Engineer: The target is an SCP2 domain-containing protein from a Lokiarchaeota archaeon, possibly just one domain of it.

Target sequence: MPNSNEVNKVVTAQEVFDLMATAFNKDEALKLNKKVVVQYNVLGDGGGKWQMVLENGAYKINPGDSIPDATCTLTYDSLESFMGLRTGELGAIKAFTSGKVKFAGDRKIIQDVGKIFPAGKKK

Starting minibinder, 83 residues: MSKEESEKLIDDIYDVLDDEYDEFVEEHPDNITPEQVEKFFKKVYEKLRELEKKYGVEFSKEILKAIFKILIRQLREYYFPNN

Computed backbone of the complex, before any changes:
């Protein structure tokens, strides 16, 4: 990960998605027996909306919210929280209880996505 | 205890929960036994006792119960998602 002292380094949502790609667990993804659409909403600077479609042991991520009725929605209060959860610098229990991330939809699907894209470990 | 110190204690509590929970699920990716869960809870309890000493506090039974309810919910959701 970039050094926190790098003054000009800007965290982007694409960096988070790149880390998710390195963590992708196809064996867990193949356990899904249906199409899953995860809506990612990232508030604040550098934020935006993206949809991840999980189907047939594969996934893709597209900007926006054009697919209606996402299976679940994850809303992050900032890009920093989004990255911190991905790297493991922000723990999931802390993030949800402090309101840095909120979810809507099926809790089982959120757990399945977590197994498909396991977070990094804090040192 | 100051407001800043209380906020840091709360952060430290959640850090203990996250660190120990993540380690536990990594060590036991599929199945768990009552013995494994008991050992996990004991390790978490020991870490919470260290926080008590660090901050000069004593957690009430009500606070400890609330903390372990968080862990019980997390274990249930991870290992038994259809319940």
């Amino acid at each position: 990960m970039p050094n926190s002292n790098e003054v000009n380094k800007v965290v982007t949502a694409q960096e988070v998605f790149d880390l998710m790609a390195t963590a992708f667990n196809k064996d867990e993804a193949l356990k899904l027996n249906k199409k899953v659409v995860v809506q990612y909403n990232v508030l604040g600077d550098g934020g935006g909306k993206w949809q991840m479609v999980l189907e047939n042991g594969a996934y893709k991520i597209n900007p926006g919210d054009s697919i209606p009725d996402a299976t679940c929605t994850l809303t992050y209060d900032s890009l920093e929280s989004f990255m911190g959860l991905r790297t493991g610098e922000l723990g999931a229990i802390k993030a949800f209880t402090s309101g840095k991330v909120k979810f809507a939809g099926d809790r089982k699907i959120i757990q399945d996505v977590g197994k498909i894209f396991p977070a990094g470990k804090k040192k | 205890m100051s407001k800043e110190e209380s906020e840091k204690l709360i952060d430290d509590i959640y850090d203990v929960l996250d660190d120990e929970y993540d380690e536990f699920v990594e060590e036991h990716p599929d199945n768990i036994t009552p013995e494994q869960v008991e050992k996990f809870f004991k390790k978490v309890y020991e870490k919470l006792r260290e926080l008590e000493k660090k901050y000069g506090v004593e957690f009430s039974k009500e606070i400890l119960k609330a903390i372990f309810k968080i862990l019980i919910r997390q274990l249930r959701e991870y290992y038994f998602p259809n319940n």

What is the site like?

Analyst: Binder helix 1 lies against target G91 to T97 and reaches target K121 and K122, while helix 3 faces target I93 and R107. Every structure and binding effect here is inferred by computation, not observed.

Engineer: Binder Y14 rests on target I93, K94 and T97. Does Y14->E make a better or worse binder?

Analyst: A worse one, by prediction. No reliable pose emerges, perhaps because glutamate cannot replace the ring's packing. The starting design remains the parent, the best so far, on which each mutant is built.

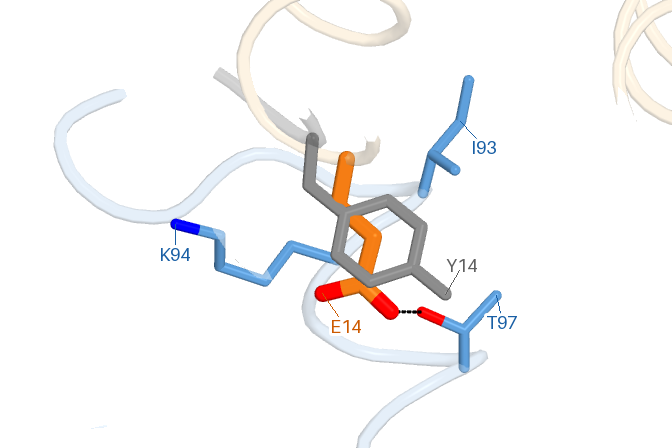
Y14->E beside target I93, K94 and T97, with the old side chain gray, the new orange and target residues blue. These views use one predicted model apiece and draw its polar contacts as dashes; the text counts only contacts that most of the models share.

Engineer: Binder D11 grazes target K94, L17 touches target I93, and R73 sits near target R107. Are D11->K, L17->F and R73->E favourable together?

Analyst: No, they are predicted to be highly unfavourable. Without a dependable pose, contacts cannot explain why.

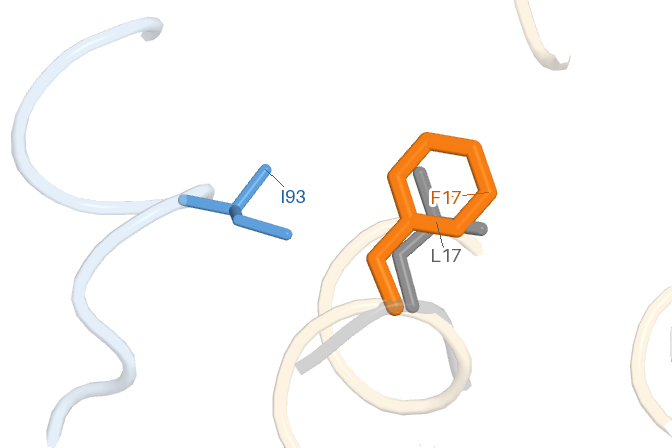
L17->F by target I93, overlaid on the parent's pose.

Engineer: Binder loop residue N82 brushes target K108. Does N82->S compromise binding relative to the parent?

Analyst: No, it is expected to match the parent, which stays. Serine makes no lasting contact, so that touch probably matters little.

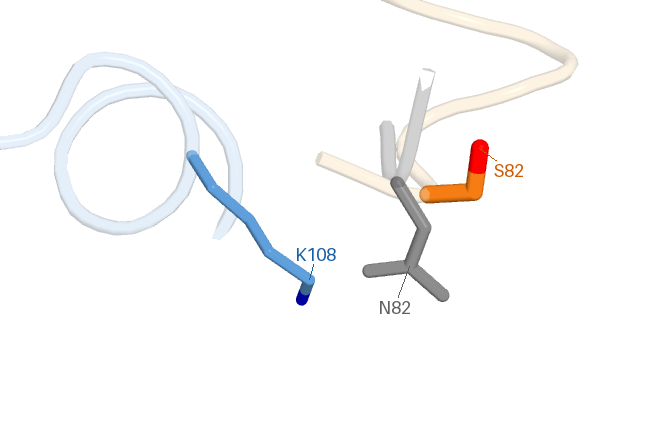
N82->S near target K108.

Engineer: Binder E77, on helix 3, forms a salt bridge with target R107. Is binding gained or reduced with E77->F?

Analyst: Gained, by a large predicted margin, and this becomes the parent. F77 packs against target F103, R107 and I110. Burying that nonpolar surface apparently outweighs losing both this bridge and binder D15's bridge to target K94.

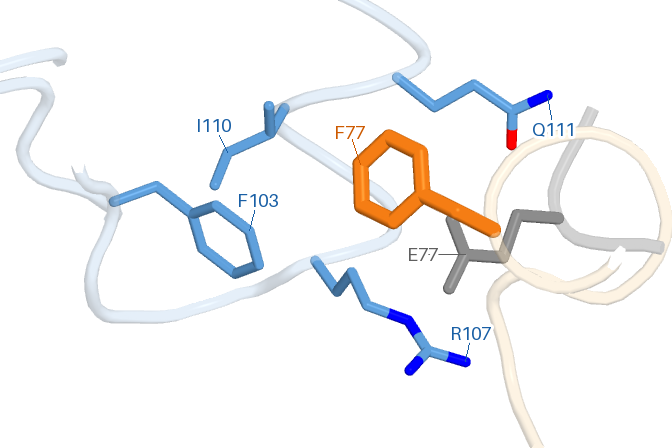
E77->F among target F103, R107, I110 and Q111.

Engineer: Binder D11 now pairs with target K94, D18 hydrogen-bonds to the target backbone at A92, I93 and K94, and N83 has no stable partner. Rate D11->Q, D18->M and N83->D as positive, negative or null for affinity.

Analyst: Strongly negative, as modelled, with no trustworthy pose. Methionine cannot make D18's hydrogen bonds, a plausible cause, though not isolated here.

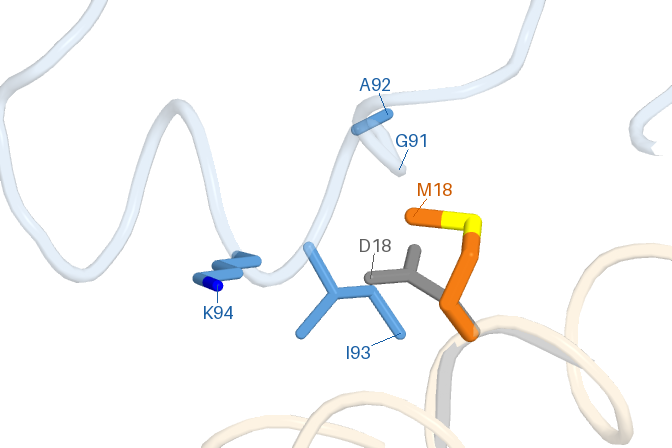
D18->M by target G91 to K94, overlaid on the parent's pose.

Engineer: Binder L71 grazes target I93, F77 covers the target's F103 patch, and P81 rests on target K108 and Q111. Better or worse with L71->V, F77->W and P81->N?

Analyst: Far worse, in the prediction. V71 still grazes, W77 keeps the patch and adds target Q111, and N81 shifts to target R107. Losing proline may unsettle the loop, but any of the three could contribute.

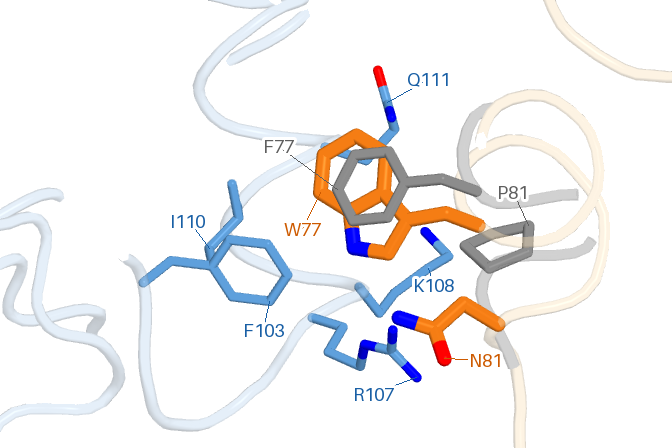
F77->W and P81->N with target F103, R107, K108, I110 and Q111.

Engineer: Binder Y78 has a backbone hydrogen bond with target Q111. Is Y78->R favourable?

Analyst: Neutral for predicted binding, so the parent stays. R78 lies near the like-charged target K115, while binder F77 picks up target Q111; these effects may offset each other.

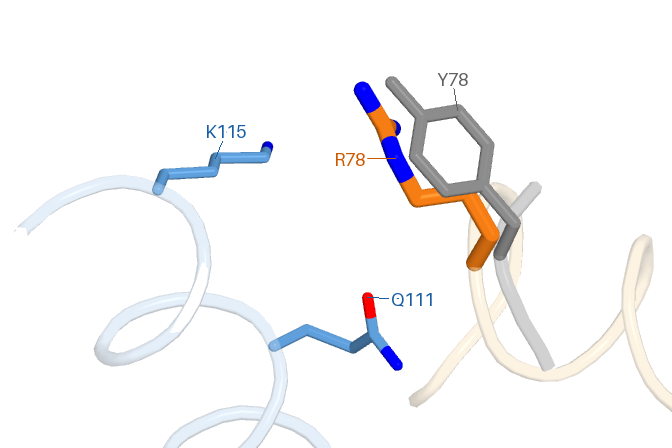
Y78->R near target Q111 and K115.

Engineer: Binder Y14 touches target K94 and T97, D18 holds the target backbone, and F80 has no regular contact. Do Y14->W, D18->N and F80->I compromise binding?

Analyst: Yes, severely, as computed, and the pose is uncertain. Asparagine lacks the charge that suits backbone NH groups, which may matter, although the other changes confound this.

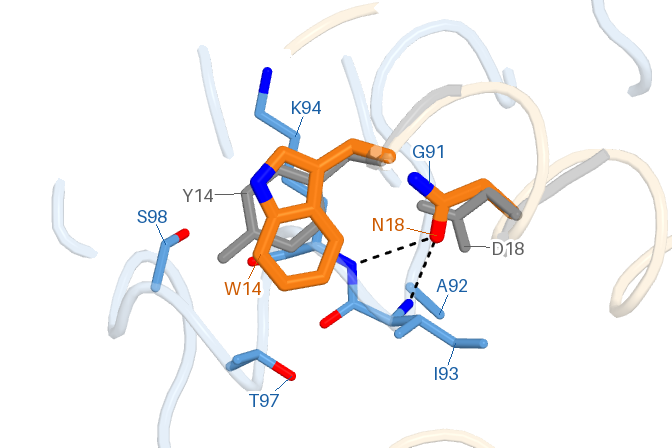
D18->N and Y14->W with target G91 to K94, T97 and S98.

Engineer: Binder P81 lies against target K108 and Q111. Is binding gained or reduced with P81->F alone?

Analyst: Greatly reduced, by prediction. F81 moves to target R107, as N81 did. Proline's compact, rigid ring probably seats this loop in a way neither replacement can.

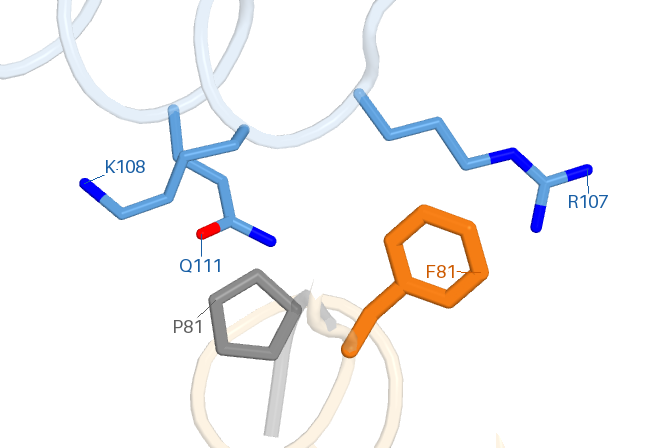
P81->F with target R107, K108 and Q111.

Engineer: Binder Q74, on helix 3, touches target I93. Rate Q74->M for affinity.

Analyst: Null, most likely, as modelled, and it is not kept. M74 reaches target A92 as well as I93, and binder Y14 gains target I93, but this packing seems to add little.

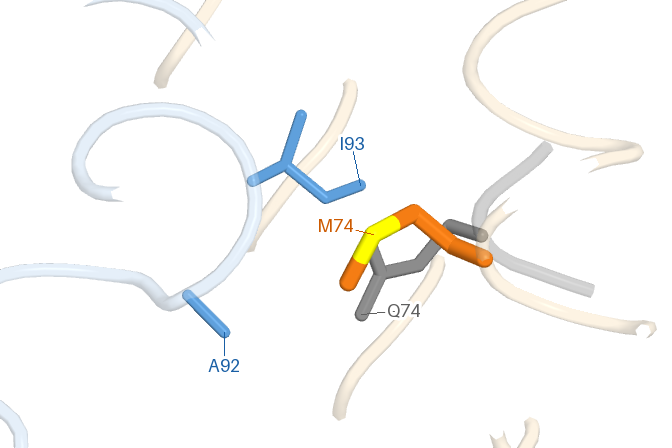
Q74->M beside target A92 and I93.

Engineer: Binder Y14 sits on target K94 and T97, N82 skims target K108, and N83 is unengaged. Do Y14->W, N82->W and N83->W make a better or worse binder?

Analyst: A much worse one is predicted. W14 adds target I93, W82 has no stable partner, and W83 makes a backbone hydrogen bond with target R107. These contacts do not explain the drop.

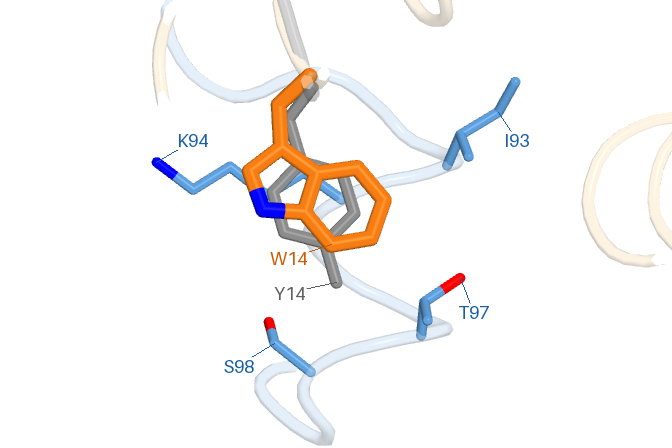
Y14->W beside target I93, K94, T97 and S98.

Engineer: Binder D19 forms a salt bridge with target K122, while Y14 and P81 pack as before. Are Y14->W, D19->N and P81->L favourable?

Analyst: No, unfavourable for computed binding. W14 again adds target I93, but N19 and L81 lose steady contact. Either loss could be responsible, as could tryptophan's bulk.

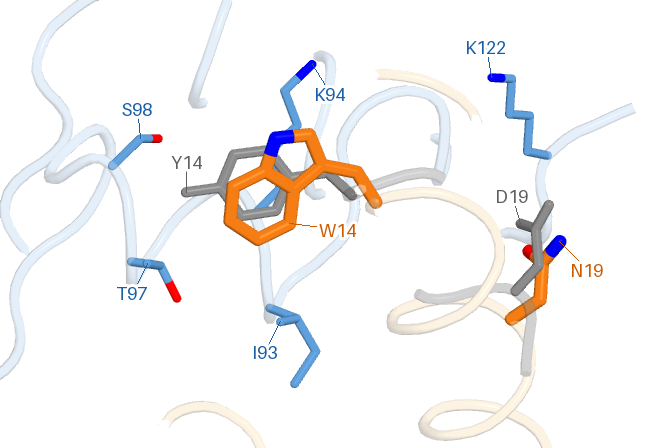
Y14->W and D19->N with target I93, K94, T97 and K122.

Engineer: Binder D19 and E26 pair with target K122 and K121 respectively, and L71 brushes target I93. Do D19->H, E26->V and L71->K compromise binding?

Analyst: Yes, a large loss is expected, and no pose is convincing. Removing two acids facing lysines while adding a lysine plausibly spoils the charge match.

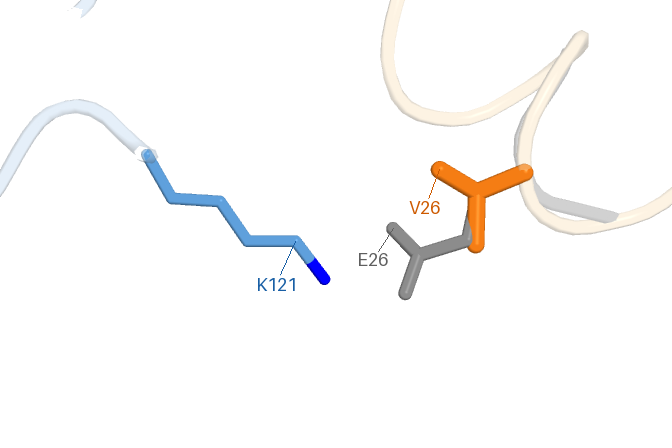
E26->V by target K121, overlaid on the parent's pose.

Engineer: Binder F77 contacts target F103, R107 and I110. Is binding gained or reduced with F77->Y?

Analyst: Reduced, in the model. Y77 keeps only target R107. Its hydroxyl is probably costly to bury against nonpolar side chains, so the ring leaves them.

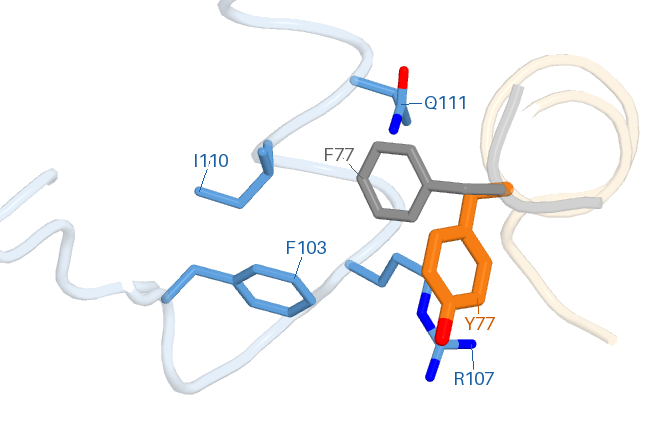
F77->Y among target F103, R107, I110 and Q111.

Engineer: Binder Y14 meets target K94 and T97, E23 has no consistent contact, and Q74 meets target I93. Rate Y14->F, E23->D and Q74->F for affinity.

Analyst: Positive, by prediction, and this mutant becomes the parent. F14 adds target I93, D23 remains unengaged, and F74 spans target A92, I93 and F96. Wider hydrophobic packing is the likely reason, though no single change can take the credit.

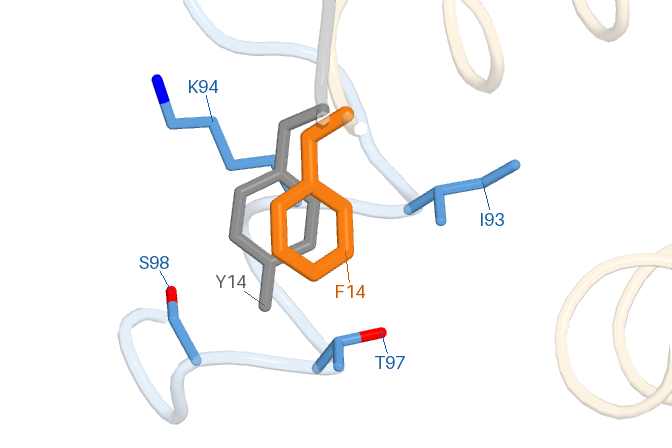
Y14->F beside target I93, K94, T97 and S98.

Engineer: Binder D18 still hydrogen-bonds to the backbone of target A92, I93 and K94. Better or worse with D18->W?

Analyst: Far worse, as computed. W18 lies against target G91, A92 and I93 without those bonds, and a new bridge from binder D22 to target K121 does not compensate. As the methionine and asparagine mutants hinted, this spot seems to need a small, charged acceptor.

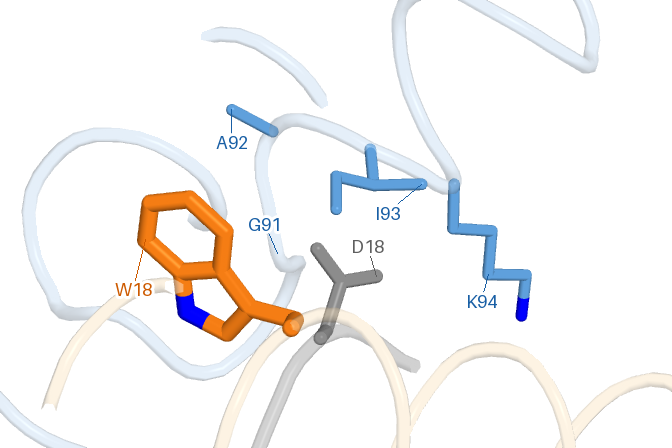
D18->W against target G91, A92, I93 and K94.

Engineer: Binder Y78 bonds with target Q111, P81 rests on target K108 and Q111, and N82 skims target R107 and K108. Are Y78->N, P81->H and N82->E favourable?

Analyst: No, they are predicted to be unfavourable. H81 keeps target K108 and hydrogen-bonds to target Q111, which N78 only grazes, and E82 is unengaged. Despite new hydrogen bonds elsewhere, binder F77 loses target I110, which may account for the decline.

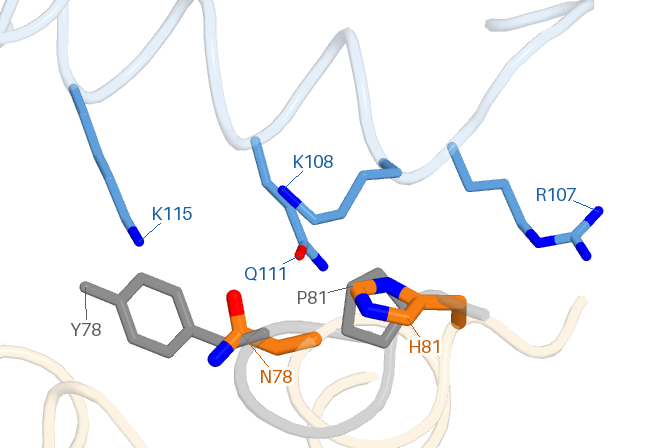
P81->H and Y78->N with target R107, K108, Q111 and K115.

Engineer: Binder F74 covers target A92, I93 and F96. Does F74->V compromise binding relative to the parent?

Analyst: Yes, heavily, in the prediction. V74 touches only target I93. Valine is short and a poor helix former; since methionine reached target A92 without benefit, the ring's reach to target F96 probably matters.

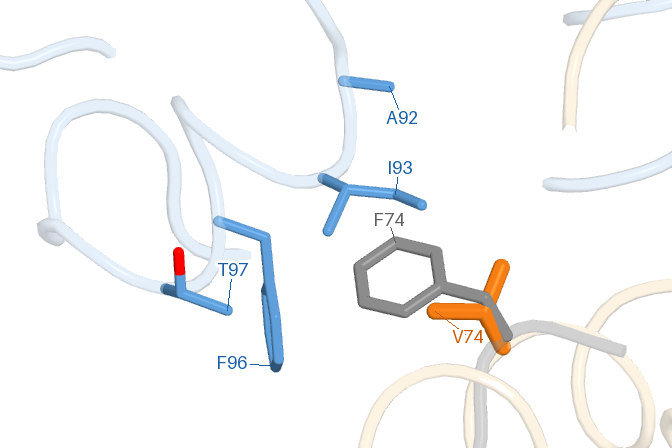
F74->V beside target A92, I93, F96 and T97.

Engineer: Which design is best overall?

Analyst: The one carrying E77->F, Y14->F, E23->D and Q74->F, predicted to bind far better than the start, with a confidently modelled interface.

Final sequence: MSKEESEKLIDDIFDVLDDEYDDFVEEHPDNITPEQVEKFFKKVYEKLRELEKKYGVEFSKEILKAIFKILIRFLRFYYFPNN

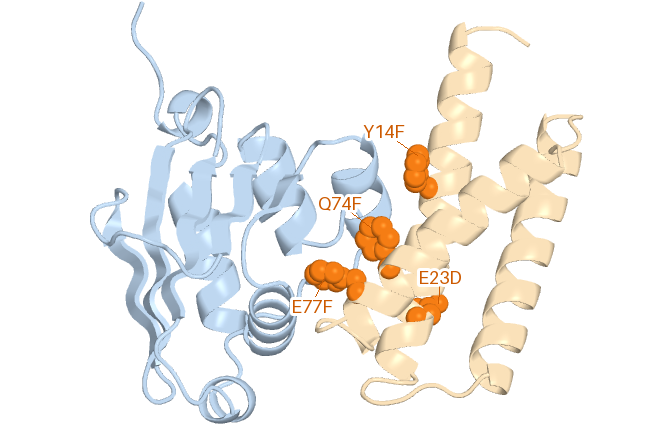
The final complex, with the target pale blue, the binder pale orange and side chains differing from the start as orange spheres.

Engineer: What does this target want from a binder?

Analyst: The predictions favour phenylalanine at binder position 77, against target F103, R107 and I110, and at 74, against target A92, I93 and F96. Binder F14, L17 and Y21 complete the packing around target I93. They also favour binder D18 for holding the target backbone and P81 against target K108 and Q111. Acids at binder 11, 15, 19 and 26 pair with target lysines, though none is tested alone.

In the binder, they argue against glutamate at 14, valine at 74, tyrosine at 77, and replacing D18 or P81. Tryptophan at 14 is suspect, but appears only alongside other changes. Positions 78 and 82 each tolerate the one replacement tried alone.